The target was the divalent-cation tolerance protein CutA from Escherichia coli.

Target sequence: MLDEKSSNTASVVVLCTAPDEATAQDLAAKVLAEKLAACATLIPGATSLYYWEGKLEQEYEVQMILKTTVSHQQALLECLKSHHPYQTPELLVLPVTHGDTDYLSWLNASLR

Starting antibody Fv, numbered sequentially along each chain: VH: QVQLVQSGAEVKKPGASVKVSCKAFGYTFTNSYDHWVRQAPGQGLEWVGWINLDSGETRYAQKFQGRVTMTRDTSISTAYMELSRLRSDDTAVYYCARGPLGPHKDYTIYWGQGTMVTVSS VL: DIQMTQSPSSVSASVGDRVTIACQASQSVKVDLNWYQQRPGKAPQLLIYKAKYLQSGVPSRFSGSGSGTDFTLTINSLQPEDFATYYCQQFKDGMWTFGGGTKLEIK

Folding the sequences together gives this model.
């Protein structure tokens, strides 16, 4: 029975890339300390490919996966953008359509 | 390499207008804001305003409301600042400044070389 | 408008000295603060962005710190090329305000 959590607060995952592990750890520590995210998972070894000014560029990055709620997402995005070294950092919000009841309960409790 | 090149120095009489240009080389023109900053001789930096190069939306510092107009021409990669009803205390070097909005790129600000505008009778 | 108060307005120092320059905002700008160096007759050059990040090519003797309303630029072990004018600049909400500048002169 998962109905209590689905009616209370929708959870989201935020994707954000960082130029290196030290930057990713600094951003994660900041948003966790401010209770803007419950968890930040940092995945080193990402390769980002994209066209910029007609040229295929390649960057080595750290993928951040941050777990929060809809009610905190705007403040989380603002904090990440403000403290990020990039001019236009990746900041994508993905809705959590379903999750384990105990995990989602912990996530919400962490942000109160 | 990104470069902002401004139009040459101008000498104007009080009451006239001046239009300064800022042409961009080395990146996509329309994904940025073009800021204008002036500096009177021996003085500090003073923000005049910005133009959104994509939308054409503008915002001006209160001091310049009603006297400044910023425009752009994307076909020649150029932004403009026009200042009207000039007075002697408008004598300054006028700079354009902008940062590219590219993903995965560190924050930066590029500056034009400056355009001296002298207002004297 | 957010006002920026920069101190001192000038400082005399010798090569090898450590210098600090302070900048105070009239309200919080979080970390939306840049530092510029300007040599005579030249455009300003970005030195530090978002309070603490060094622009590419800036020597490590430069550092920035602070958040909210109080910010500091520190130059460790001054070099002859560091004698210039320094400006802080807030960019919260897209509008820019500069500090009054700090002229760093050789003693």
């Amino acid at each position: 029975m998962l109905d209590e959590k689905s009616s209370n607060t929708a959870s989201v995952v935020v994707l954000c890339t960082a130029p290196d592990e030290a930057t990713a750890q600094d951003l994660a520590a900041k948003v966790l300390a401010e209770k803007l995210a419950a968890c930040a998972t940092l995945i080193p070894g990402a390769t980002s490919l994209y066209y910029w000014e007609g040229k295929l560029e390649q960057e080595y990055e750290v993928q951040m996966i941050l777990k929060t709620t809809v009610s905190h997402q705007q403040a989380l995005l603002e904090c990440l953008k403000s403290h990020h070294p990039y001019q236009t950092p990746e900041l994508l919000v993905l809705p959590v359509t379903h999750g384990d009841t105990d995990y989602l309960s912990w996530l919400n409790a962490s942000l109160r | 390499q990104v470069q902002l090149v401004q139009s040459g120095a101008e000498v104007k009489k009080p009451g006239a207008s001046v239009k300064v240009s800022c042409k961009a080389f080395g990146y996509t023109f329309t994904n940025s804001y073009d800021h204008w900053v002036r500096q009177a001789p021996g003085q500090g930096l003073e923000w005049v305003g910005w133009i959104n190069l994509d939308s054409g939306e503008t915002r001006y510092a209160q001091k310049f409301q009603g006297r400044v107009t910023m425009t752009r021409d994307t076909s020649i990669s150029t932004a403009y600042m026009e200042l009207s009803r000039l007075r002697s205390d408008d004598t300054a070097v006028y700079y354009c400044a902008r940062g590219p909005l590219g993903p995965h790129k560190d924050y930066t600000i590029y500056w034009g070389q400056g355009t001296m505008v002298t207002v004297s009778s | 408008d957010i006002q920026m108060t920069q101190s001192p307005s000038s400082v005399s120092a010798s090569v090898g000295d450590r210098v600090t320059i302070a900048c105070q905002a009239s309200q919080s700008v979080k970390v939306d603060l840049n530092w510029y160096q300007q040599r005579p007759g030249k455009a300003p050059q970005l030195l530090i962005y978002k309070a603490k990040y060094l622009q590419s090519g800036v020597p490590s003797r430069f550092s920035g710190s602070g958040s909210g309303t109080d910010f500091t630029l520190t130059i460790n072990s001054l070099q002859p090329e560091d004698f210039a004018t320094y400006y802080c600049q807030q960019f919260k909400d897209g509008m820019w305000t500069f500090g009054g500048g700090t002229k760093l002169e050789i003693k």

All structures and binding outcomes were computed, and none was measured.

## Variant 1: light-chain position 30

Light-chain Lys30Tyr, in CDR-L1, was predicted to impair binding relative to the starting design, which remained the template. The lysine had only grazed target Glu78 and Ser82. With tyrosine, the complex could not be modelled reliably, so no new contacts explained the loss. A rigid aromatic ring may have fitted poorly beside this target helix.

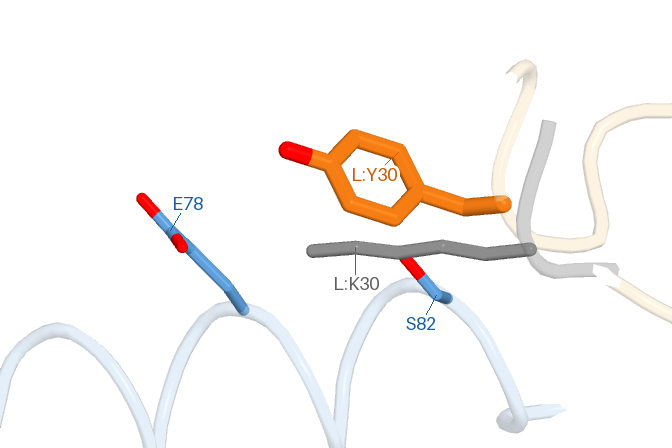
Light-chain Lys30Tyr beside target Glu78 and Ser82, with the old side chain in gray, the new one in orange and target residues in blue. Here and below, any dashes link polar atoms that lie close in one sampled model; the text counts only contacts that most of the models share.

## Variant 2: heavy-chain position 102 and light-chain position 91

With heavy-chain Gly102His in CDR-H3 and light-chain Phe91Asp in CDR-L3, computed binding went up sharply, and this variant became the template. The glycine had scarcely reached target Trp52 and Thr88, whereas the histidine lay against target Tyr50 and Trp52 and hydrogen-bonded to Glu57. Nearby, heavy-chain His104 gained a backbone hydrogen bond to target Tyr86, and heavy-chain Lys105 traded contacts with target Tyr50, Trp52 and Gln87 for packing against Glu59.

Light-chain residue 91 made no lasting target contact in either form. The histidine, a polar ring meeting an aromatic and acidic surface, offered the more direct explanation, but neither edit was tested alone.

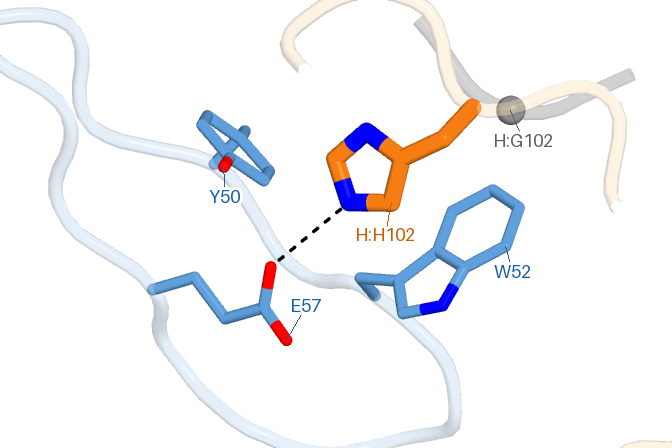
Heavy-chain Gly102His with target Tyr50, Trp52 and Glu57.

## Variant 3: light-chain position 53

The variant with light-chain Tyr53Val, in CDR-L2, was expected to be a much weaker binder and was set aside. The tyrosine had rested on target Pro85 and hydrogen-bonded to the backbone of target His83. The valine complex had no dependable predicted arrangement, so the cause was uncertain, but a short, branched side chain probably could not replace the ring against the proline.

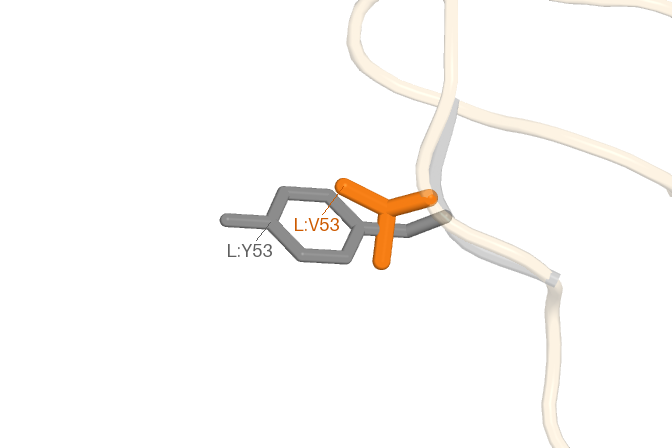
Light-chain Tyr53Val, with the old binder laid onto the new pose and no target residue close enough to be drawn.

## Variant 4: light-chain position 49

The framework edit light-chain Tyr49Met left computed binding about the same and was not kept. Methionine packed against target Pro85 as tyrosine had, suggesting that nonpolar bulk sufficed here without a ring.

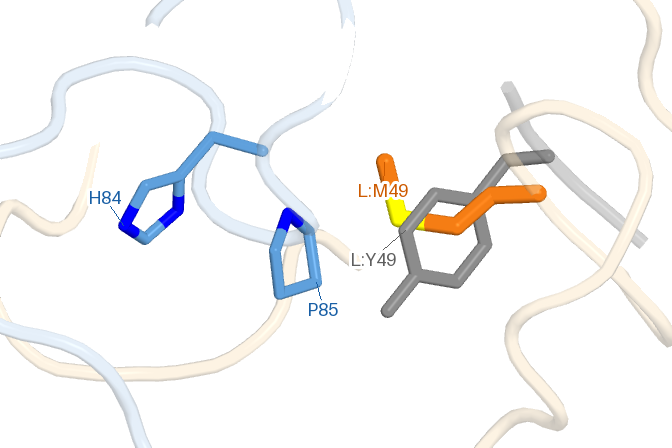
Light-chain Tyr49Met with target His84 and Pro85.

## Variant 5: heavy-chain position 106

Heavy-chain Asp106Arg, in CDR-H3, was predicted to improve binding and was carried forward. The aspartate had made only marginal contact with target Pro19, Pro85 and Tyr86. Arginine packed against target Pro19, formed a salt bridge with Asp20 and hydrogen-bonded to Thr23. Its longer reach and positive charge probably suited this acidic spot better than a short carboxylate.

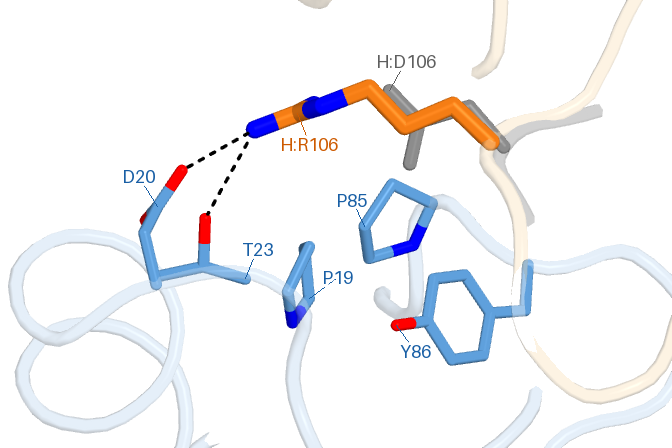
Heavy-chain Asp106Arg with target Pro19, Asp20, Thr23, Pro85 and Tyr86.

## Variant 6: heavy-chain position 101

Heavy-chain Leu101Ile, in CDR-H3, had little predicted effect on binding, and the template stayed as it was. Leucine had packed against target Gln87 and made a backbone hydrogen bond to Thr88, while isoleucine only brushed these residues and Trp52. Heavy-chain Asn31 gained packing against target Trp52, but the contacts did not clearly explain why the looser fit was tolerated.

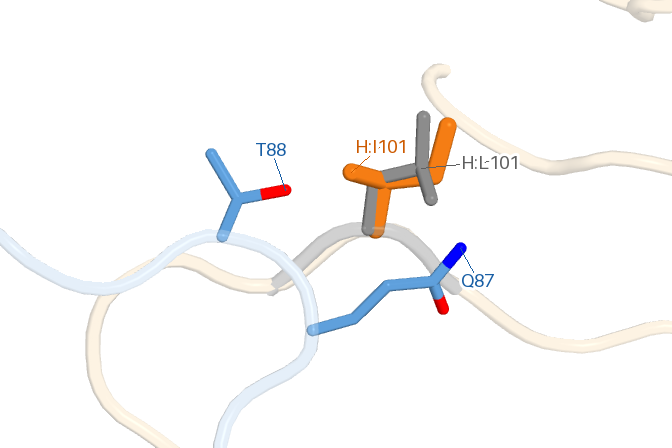
Heavy-chain Leu101Ile with target Gln87 and Thr88.

## Variant 7: heavy-chain positions 102 and 106

When heavy-chain His102Gly and Arg106Pro were combined, computed binding went down steeply, and neither edit was kept. Glycine gave up the histidine's packing against target Tyr50 and Trp52 and its hydrogen bond to Glu57. Proline lay against target Tyr86 but lacked the arginine's contacts with Pro19, Asp20 and Thr23. Both edits removed polar interactions and could have altered the shape of CDR-H3, so the loss could not be assigned to either alone.

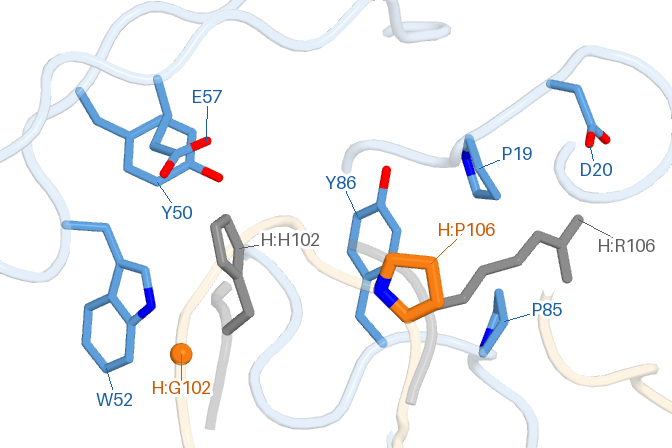
Heavy-chain His102Gly and Arg106Pro with target Pro19, Asp20, Tyr50, Trp52, Glu57, Pro85 and Tyr86.

## Variant 8: heavy-chain position 104

Heavy-chain His104Phe, in CDR-H3, was expected to give a weaker binder and was dropped. Histidine had packed against target Tyr50 and Glu61, hydrogen-bonded to Glu61 and made a backbone hydrogen bond to Tyr86. Phenylalanine contacted target Tyr50, Trp52 and Thr88 but made neither bond. Aromatic packing alone apparently could not replace a ring able to donate a hydrogen bond to the glutamate.

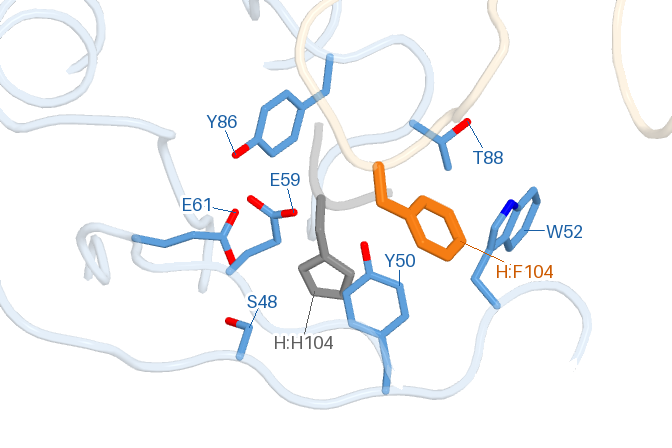
Heavy-chain His104Phe with target Ser48, Tyr50, Trp52, Glu59, Glu61, Tyr86 and Thr88.

## Variant 9: heavy-chain position 107

With heavy-chain Tyr107Gln, in CDR-H3, computed binding was essentially unchanged, and the template kept its tyrosine. Glutamine preserved the backbone-to-backbone hydrogen bond with target Pro85 and the packing against Gln87, and also touched Tyr86. Because that bond did not involve the side chain, the ring was probably dispensable.

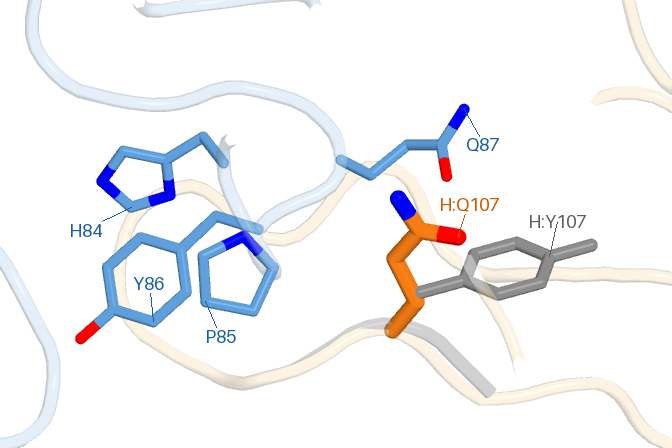
Heavy-chain Tyr107Gln with target His84, Pro85, Tyr86 and Gln87.

## Variant 10: light-chain position 31

The variant with light-chain Val31Gly, in CDR-L1, was expected to be a stronger binder and became the template. Valine had rested against target His83, whereas glycine made a backbone hydrogen bond to target Ser82. Its neighbours also engaged: light-chain Lys30 formed a salt bridge with target Glu78 and packed against Ser82, and light-chain Asp32 hydrogen-bonded to the same serine.

Removing the side chain may have let the loop settle closer to the target helix. This seemed to outweigh the loss of hydrogen bonds from light-chain Lys50 and Tyr53 to the target backbone at Ser82 and His83, respectively.

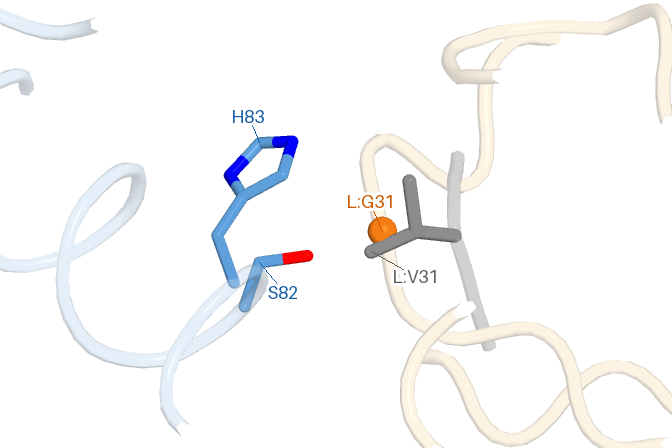
Light-chain Val31Gly with target Ser82 and His83.

## Variant 11: light-chain position 30

Light-chain Lys30Leu was predicted to leave binding much as it was and was not adopted. Leucine lost the salt bridge with target Glu78 but packed against both Glu78 and Ser82, while light-chain Val29 gained a backbone hydrogen bond to that serine. The charge therefore appeared optional, although tyrosine had been unfavourable here in an earlier template.

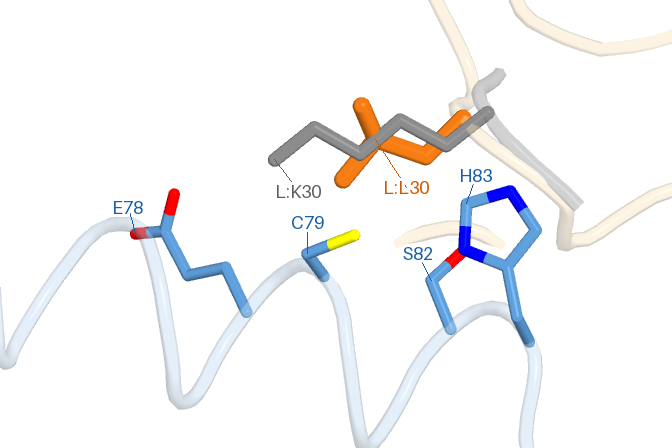
Light-chain Lys30Leu with target Glu78, Cys79, Ser82 and His83.

## Variant 12: heavy-chain position 102

With heavy-chain His102Met, computed binding went down slightly, so histidine was retained. Methionine still lay against target Tyr50 and Trp52 and touched Glu57, but no longer hydrogen-bonded to it. Heavy-chain Lys105 also lost its salt bridge to that glutamate. The small penalty suggested that packing supplied much of this position's value, with polar contacts adding a little.

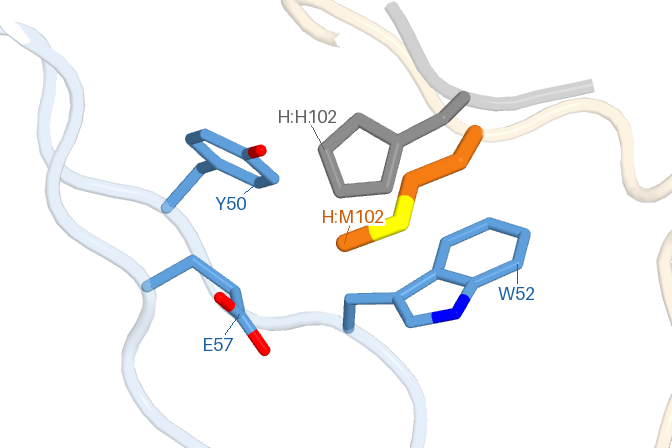
Heavy-chain His102Met with target Tyr50, Trp52 and Glu57.

## Variant 13: heavy-chain position 107

Heavy-chain Tyr107Leu was expected to bind about as well as the template and was not carried forward. Like tyrosine and glutamine, leucine made the main-chain hydrogen bond with target Pro85 and packed against Gln87. This supported the inference that backbone placement mattered more here than side-chain identity.

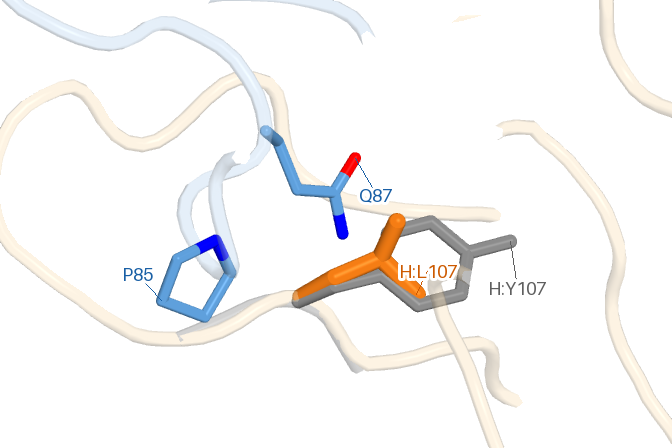
Heavy-chain Tyr107Leu with target Pro85 and Gln87.

## Variant 14: heavy-chain position 34

Heavy-chain Asp34Met, in CDR-H1, made no appreciable difference to computed binding, and the template was unchanged. Neither residue contacted the target consistently, which probably explained the tolerance. Shifts elsewhere, including a new salt bridge between heavy-chain Arg98 and target Glu53, brought no net predicted gain.

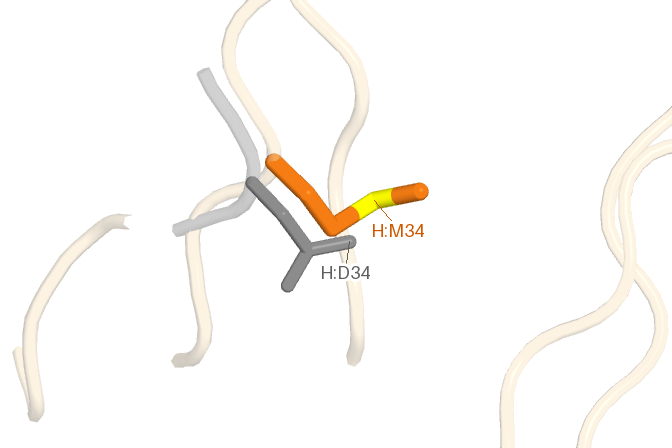
Heavy-chain Asp34Met, with no target residue near enough to be drawn.

## The best design and what the predictions favoured

Variant 10 was the best overall and was expected to be a much stronger binder than the starting design. It carried heavy-chain Gly102His and Asp106Arg with light-chain Val31Gly and Phe91Asp.

Final sequence: VH: QVQLVQSGAEVKKPGASVKVSCKAFGYTFTNSYDHWVRQAPGQGLEWVGWINLDSGETRYAQKFQGRVTMTRDTSISTAYMELSRLRSDDTAVYYCARGPLHPHKRYTIYWGQGTMVTVSS VL: DIQMTQSPSSVSASVGDRVTIACQASQSVKGDLNWYQQRPGKAPQLLIYKAKYLQSGVPSRFSGSGSGTDFTLTINSLQPEDFATYYCQQDKDGMWTFGGGTKLEIK

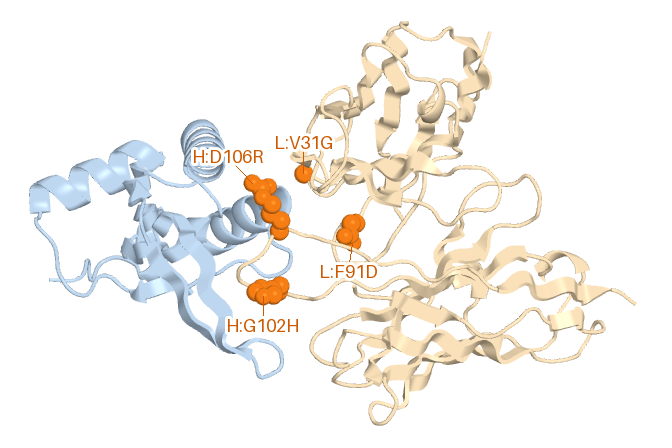
The whole final complex, with the target in pale blue, the binder in pale orange and side chains that differ from the start as orange spheres.

The predictions favoured a CDR-H3 that combined packing with polar contacts to acidic residues. Histidines at heavy-chain 102 and 104 lay on the aromatic surface around target Tyr50 and hydrogen-bonded to Glu57 and Glu61, respectively. Long, positive side chains suited heavy-chain 105, paired with target Glu57 and Glu59, and heavy-chain 106, paired with target Asp20. Heavy-chain 101 and 107 made backbone hydrogen bonds to the target's Pro85 to Thr88 loop and tolerated the replacements tried.

In the light chain, the predictions favoured glycine at 31 beside target Ser82, with tyrosine at 53 and tyrosine or methionine at 49 against target Pro85. Lysine and leucine served about equally at light-chain 30. Light-chain Lys50 bonded to the target backbone, light-chain Lys52 to target Asp26 and heavy-chain Thr28 to target Glu53, although these positions, like heavy-chain 105, were never varied.

The predictions disfavoured valine at light-chain 53, tyrosine at light-chain 30, and the pairing of glycine at heavy-chain 102 with proline at 106. They also disfavoured nonpolar replacements for the heavy-chain histidines, plainly for phenylalanine at 104 and slightly for methionine at 102.